The target is the transcription elongation factor GreAB from an Elusimicrobiota bacterium. The site of interest is largely helical, with an adjoining loop, and mixes hydrophobic and charged side chains.

Target sequence: MDKIPCFTRLNAERISKYLFSNDTIDSRDRNNWQVLGEKVRKGKIVDSRKIRPDVVTMNSRVQLKDLDTNKEILINLVFPDDASIEQGKLSVLSPMGTAILGYSQGDAIKWEDPYRIRRIRLIKIHYQPEAAGDYTF

The starting binder is a nanobody: QVQLQESGGGLVEAGGSLRLSCLGSGLPIRSYSMGWFRQAPGKEREFVASIDQRVGLTNYADSVKGRFTISRDNAKNTVYLQMSSLKPEDTAVYYCAGQKGGLTKVWGQGTQVTVSS

In silico complex, binder last:
Amino acid sequence: MDKIPCFTRLNAERISKYLFSNDTIDSRDRNNWQVLGEKVRKGKIVDSRKIRPDVVTMNSRVQLKDLDTNKEILINLVFPDDASIEQGKLSVLSPMGTAILGYSQGDAIKWEDPYRIRRIRLIKIHYQPEAAGDYTF
Amino acid sequence: QVQLQESGGGLVEAGGSLRLSCLGSGLPIRSYSMGWFRQAPGKEREFVASIDQRVGLTNYADSVKGRFTISRDNAKNTVYLQMSSLKPEDTAVYYCAGQKGGLTKVWGQGTQVTVSS
């Protein structure tokens, strides 16, 4: 996606720390680490109190639509240690998590997994910590 | 691939200061995220500080915030760790590390820091 993503400084710092402080956890995540690191390096960084409420931040609850299947899913975007498929907590290091972080409600996002291009739309942000006054993520 | 060499370790009294240097050779460090880890005897290596390619994006372990400062000088191909208000629990081998684009980190050989009470 050519749009410049937007991050809170705290999210950028924690992601950069996570990526740097960990060795390789899983080879399947290696490519997403590279993509996520580049997004943070090139993205716009703003103070947590100034990020727009329609931007996906860490711990946001987000409704997504797969544009190829028309199926919708509801996820919480979390750091890897908090991930849980059963609870709908999607790791930021997953392909979808890496793709959506920093983009806005209404955006159409495409990303490549090993064998195909996936297309999703950010339908709605149901909860953004910063919009609720929580600046701790 | 860049090669990293630490220097500046030694013995220091509690409350004292020490500056570690990490010299890169072979390749420029400007395209690397750089940082420091430390390992005390019998413990796992732990993150201390990092500085991204992007100026001003730094991170610190909670145990060193406010006492340690990481900086880089790309023209000298060197990363620094300024350590102040040192405590006996800061005693460890300190390792410099560099990481390019999420790839496997390259590591230095380590330098011993010993803080006496």
């Amino acid at each position: 996606m050519d749009k410049i993503p937007c991050f809170t400084r705290l999210n950028a710092e924690r992601i950069s720390k996570y990526l740097f402080s960990n060795d390789t956890i899983d080879s399947r995540d290696r490519n997403n680490w590279q993509v996520l690191g580049e997004k943070v390096r090139k993205g716009k960084i703003v103070d947590s109190r100034k990020i727009r409420p329609d931007v996906v931040t860490m711990n946001s609850r987000v409704q997504l639509k797969d544009l190829d299947t028309n199926k919708e899913i509801l996820i919480n975007l979390v750091f890897p240690d908090d991930a849980s498929i059963e609870q709908g907590k999607l790791s930021v290091l997953s392909p979808m998590g890496t793709a959506i972080l920093g983009y806005s409600q209404g955006d159409a996002i495409k990303w490549e997994d090993p064998y195909r291009i996936r297309r999703i739309r950010l339908i709605k942000i149901h909860y953004q910590p910063e919009a609720a006054g929580d600046y701790t993520f | 691939q860049v090669q990293l060499q630490e220097s500046g370790g030694g013995l220091v009294e509690a409350g004292g200061s020490l500056r570690l240097s990490c010299l890169g050779s072979g390749l420029p460090i400007r395209s690397y995220s750089m940082g420091w880890f430390r390992q005390a005897p019998g413990k796992e290596r732990e993150f201390v500080a990092s500085i991204d390619q992007r100026v001003g994006l730094t991170n610190y372990a909670d145990s060193v915030k406010g006492r340690f400062t990481i900086s880089r000088d790309n023209a000298k191909n060197t990363v620094y760790l300024q350590m102040s208000s040192l405590k006996p629990e800061d005693t460890a081998v300190y390792y410099c590390a560099g990481q390019k684009g999420g790839l496997t980190k390259v590591w230095g050989q380590g330098t011993q820091v010993t803080v006496s009470s």

Numbering runs sequentially along each chain rather than by an antibody scheme, and all mutations are in the binder. Every structure and outcome here is a computer prediction, not a laboratory measurement.

The first design is S33I/Q99R. Ser33 in CDR1 and Gln99 in CDR3 both rest against the target's Phe20. The result is a predicted gain, and this becomes the current lead. Ile33 covers target Leu19 as well as Phe20, while Arg99 hydrogen-bonds to the backbone of Leu19 and Asn22 and reaches Ile25 and Trp33. Either the added hydrophobic surface or arginine's long reach could be responsible.

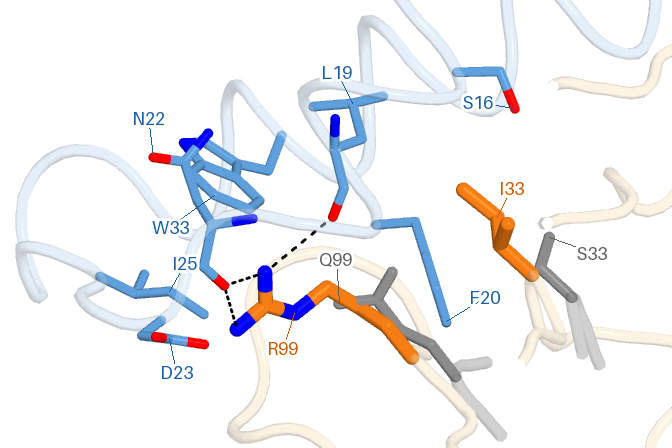
S33I/Q99R near target Leu19, Phe20 and Asn22, with old side chains gray, new ones orange and target residues blue. Only one of the repeated predictions is pictured each time, with dashes for its possible hydrogen bonds; only those that persist from model to model count as bonds in the text.

L103Y/T104S alters CDR3 residues that only graze the target's Ile25. Predicted binding is essentially unchanged, so the lead stays. Tyr103 now lies against target Arg30, apparently to little effect, and Ser104 remains peripheral.

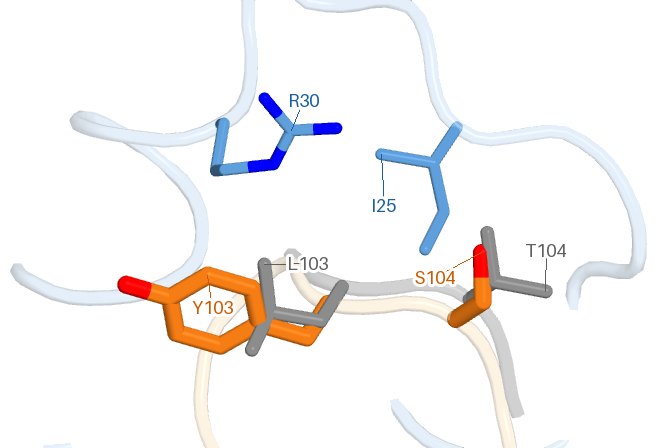
L103Y/T104S with target Ile25 and Arg30.

Next comes D52E/G102T. In CDR2, Asp52 hydrogen-bonds to target Ser16; in CDR3, Gly102 skims target Ile25, Arg30, Trp33 and Gln34. This design is predicted to bind more weakly. Thr102 settles against those neighbors and Glu52 forms a salt bridge with target Arg41, but the Ser16 bond goes, as do the binder's Arg54 contacts with Gly43 and Ile45. The losses may outweigh the additions.

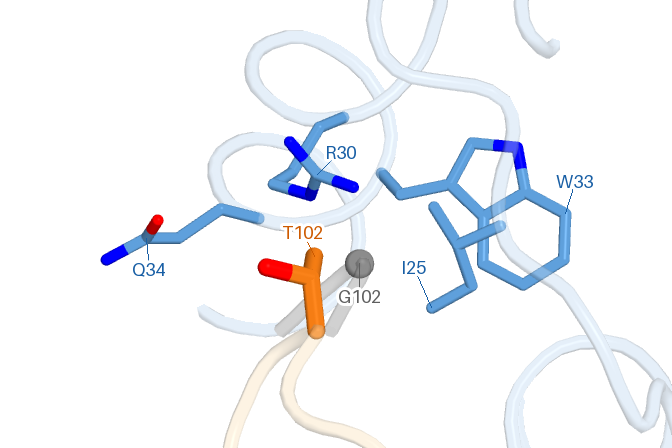
G102T with target Ile25, Arg30, Trp33 and Gln34.

G98S/G102Q replaces the same glycine and another in CDR3 that brushes target Phe20. The prediction hardly moves, and neither mutation is kept. Gln102 meets target Trp33 and Gln34, hydrogen-bonding to the latter through its backbone, while the binder's Arg54 loses backbone bonds. This looks like an even trade.

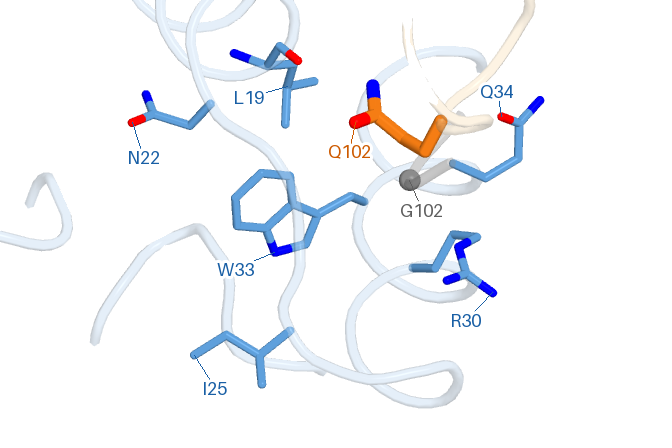
G102Q with target Arg30, Trp33 and Gln34.

R99Y/L103Y exchanges the arginine bonded to the target's Leu19 and Asn22 backbone, along with the leucine near Ile25. A large predicted loss follows. Tyr99 touches Leu19 and Phe20 without those bonds, although Tyr103 bonds to the backbone of target Arg30 and Asn31. Since L103Y was tolerated earlier, losing the arginine is the likelier cause.

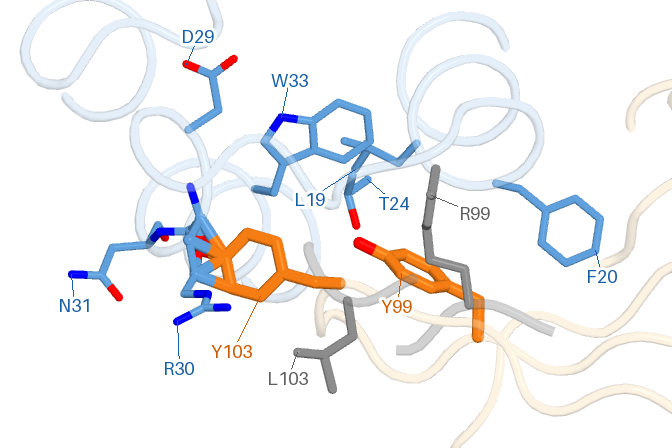
R99Y/L103Y with target Leu19, Phe20, Arg30 and Asn31.

G101D/L103Y pairs that leucine substitution with one at CDR3's Gly101, which lightly touches target Trp33 and Gln34. The design is predicted to bind more tightly and becomes the current lead. Asp101 forms a salt bridge with target Arg41 and a backbone hydrogen bond to Gln34, Tyr103 lies against Arg30, and the binder's Arg54 pairs with target Glu38. An acid beside Arg41 is a plausible explanation, though G101D is never tested alone.

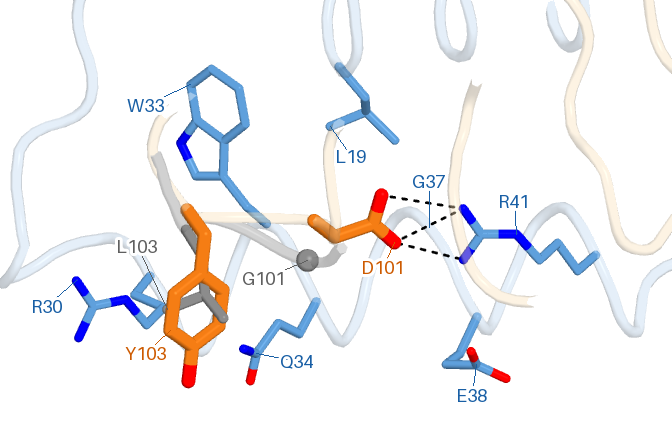
G101D/L103Y with target Arg30, Gln34 and Arg41.

In N59F/R99M, the outgoing CDR2 asparagine bonds to the target's Glu13 backbone and touches Lys17, while Arg99 now bonds to the backbone of Leu19, Phe20 and Asn22. Predicted binding is much weaker. The nanobody shifts on the target, and both replacements keep some contact but make no hydrogen bonds. Greasy side chains seem poor substitutes for these donors.

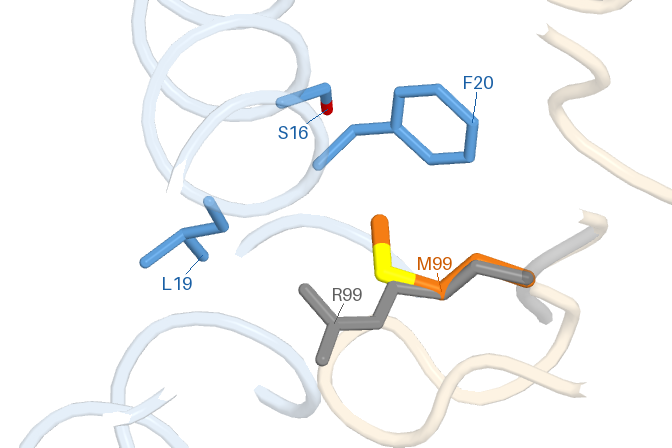
R99M with target Ser16, Leu19 and Phe20, the old binder laid onto the new pose.

S50Y/R99D/G102K changes CDR2's Ser50, which sits against target Phe20, the backbone-bonding Arg99, and Gly102, whose backbone now bonds to target Arg30. The outcome is a large predicted loss. The pose moves: Tyr50 reaches the target's Glu13 backbone, the binder's Asn59 loses it, and Lys102 scarcely engages. Asp99 cannot donate arginine's hydrogen bonds, a likely contributor among several.

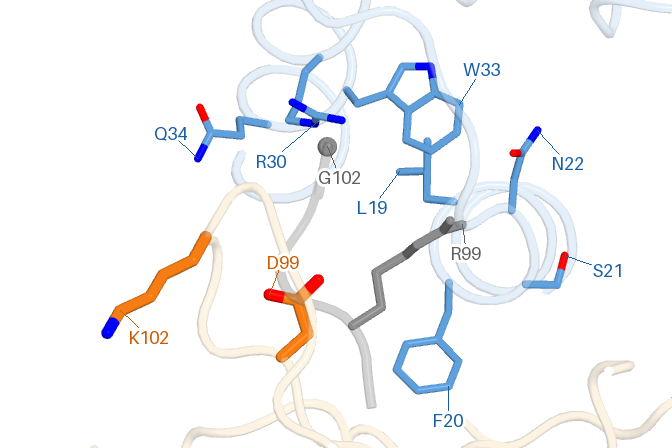
R99D/G102K with target Leu19, Phe20, Asn22 and Arg30.

S50G/Y103T shrinks the serine against target Phe20 and the tyrosine against target Arg30. This design is predicted to bind far more weakly. Gly50 makes no lasting contact, and Thr103 only skims target Ile25. Lost packing at either position could explain it, and glycine may also loosen the strand leading into CDR2.

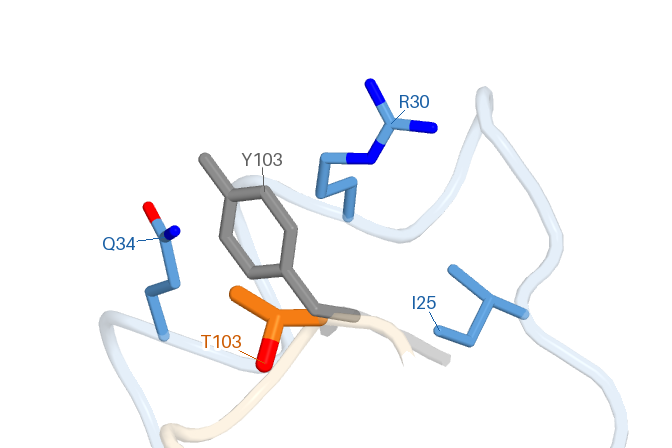
Y103T with target Ile25, Arg30 and Gln34.

T58I/T104S/K105H involves CDR2's Thr58, which grazes target Glu13, and CDR3's Thr104, now without a stable contact. Lys105, also in CDR3, bonds to the target's Phe20 and Asn22 backbone and pairs with Asp23. Here there is a predicted gain, and the design becomes the current lead. His105 retains only the Phe20 bond, Ile58 and Ser104 stay marginal, and framework Phe47 regains target Ser21. These contacts do not readily explain the improvement.

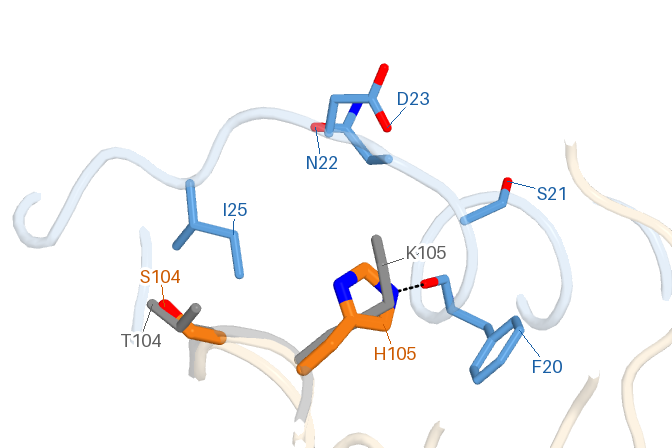
K105H/T104S with target Phe20, Asn22, Asp23 and Ile25.

Q53G/V55S acts on CDR2, where Gln53 has no persistent partner and Val55 leans on target Arg41. Predicted binding stays about level, and the lead is retained. Gly53 makes no contact either, and Ser55 still meets Arg41, suggesting that this spot needs no hydrophobic side chain.

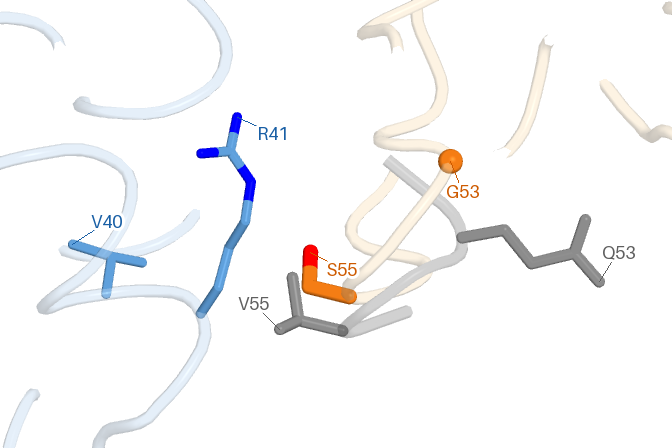
Q53G/V55S with target Val40 and Arg41.

M34Y/R54D/N59L alters CDR1's Met34, at the fringe of target Phe20; Arg54, close to the like-charged target Arg41; and Asn59, bonded to the target's Glu13 backbone. The predicted loss is large. Tyr34 stays at the fringe, Asp54 fails to engage Arg41, and Leu59 touches Glu13, Ser16 and Lys17 without hydrogen bonding. The missing bond may matter, but so may a bulky ring at 34, a position that usually faces the nanobody's core.

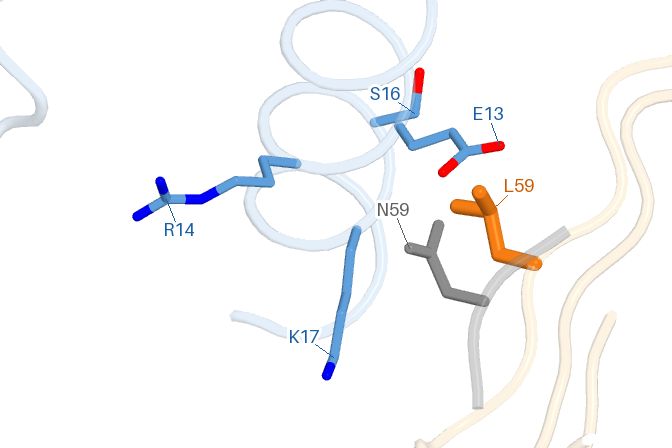
N59L with target Glu13, Ser16 and Lys17.

P28T/V55S combines a CDR1 proline that has no regular target contact with the valine beside target Arg41. No real change is predicted, so the lead stands. Thr28 also stays clear and Ser55 again meets Arg41, reinforcing the impression of tolerant positions.

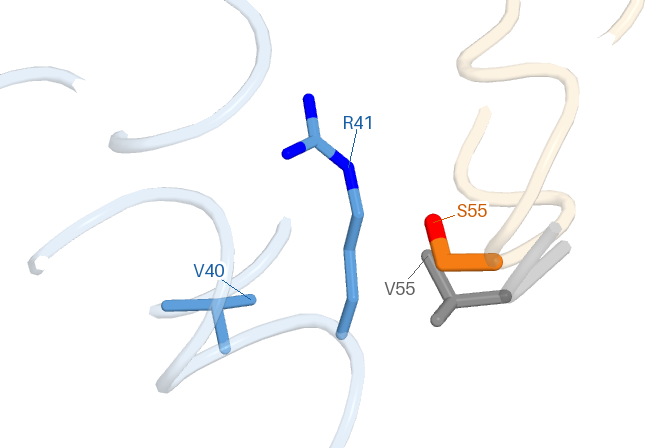
V55S with target Val40 and Arg41.

D52L/H105F replaces Asp52, now salt-bridged to target Arg41, and His105, bonded to the target's Phe20 backbone. Much weaker binding is predicted. Leu52 and Phe105 touch the same partners without the polar interactions, and framework Phe37 and Phe47 lose target Ser21. Contact alone apparently cannot replace charge pairing and hydrogen bonding here.

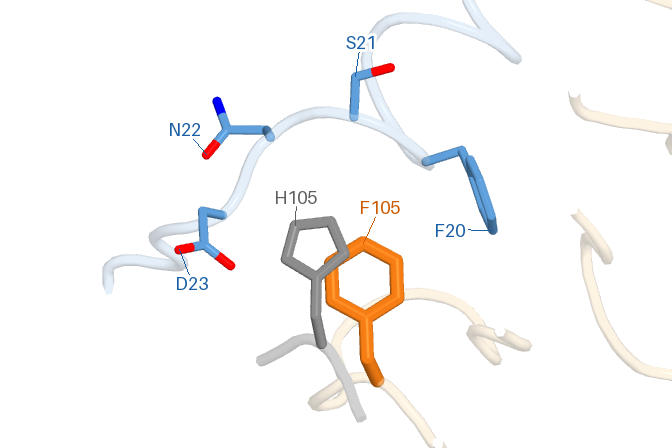
H105F with target Phe20, Ser21, Asn22 and Asp23.

I33P/R99E/D101E changes the isoleucine on target Phe20, the arginine bonded to the surrounding backbone, and the aspartate paired with target Arg41. It brings a large predicted loss. Pro33 touches Phe20 and Arg41, Glu99 keeps only Phe20 contact, and Glu101 disengages. The lost polar links probably hurt, though proline could also distort CDR1.

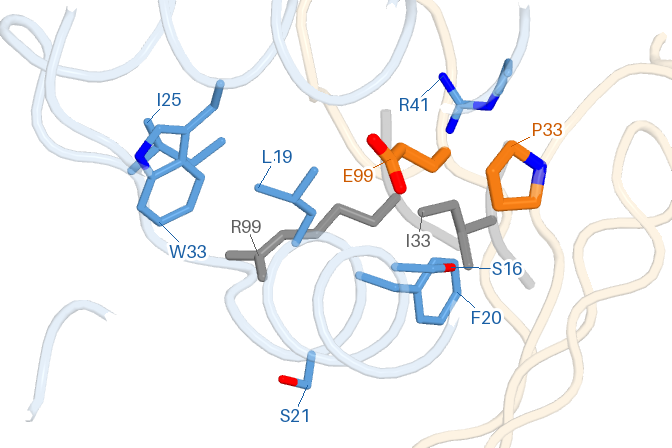
I33P/R99E with target Leu19, Phe20, Ile25 and Arg41.

The best design overall is therefore S33I/T58I/Q99R/G101D/L103Y/T104S/K105H, predicted with a confident interface to bind far more tightly than the start.

Its sequence: QVQLQESGGGLVEAGGSLRLSCLGSGLPIRSYIMGWFRQAPGKEREFVASIDQRVGLINYADSVKGRFTISRDNAKNTVYLQMSSLKPEDTAVYYCAGRKDGYSHVWGQGTQVTVSS

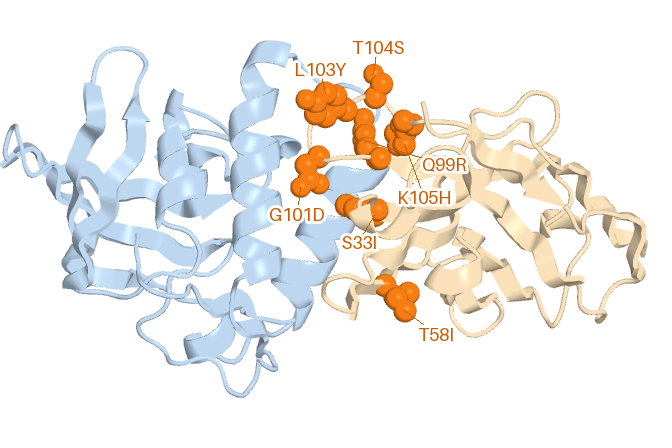
The whole final complex, with the target pale blue, the binder pale orange and side chains that differ from the start as orange spheres.

The predictions favor a binder that surrounds the target's Phe20, here with Ile33, Phe37, Phe47, Ser50 and Ala97, and donates hydrogen bonds to the nearby backbone. Arg99 has the strongest support: every design replacing it suffers a large predicted loss, although each carries other mutations. His105 and Asn59 add bonds to the backbone of target Phe20 and Glu13. On the other flank, the favored arrangement sets the short acids Asp52 and Asp101 against target Arg41, and Tyr103 against Arg30.

Binder positions 28, 53, 55 and 104 appear tolerant of the changes tried. The predictions argue against trading the polar anchors for hydrophobic residues, lengthening the aspartates, or combining smaller residues at 50 and 103. Extra contact seems a poor bargain when it costs the hydrogen bonds and salt bridges around this site.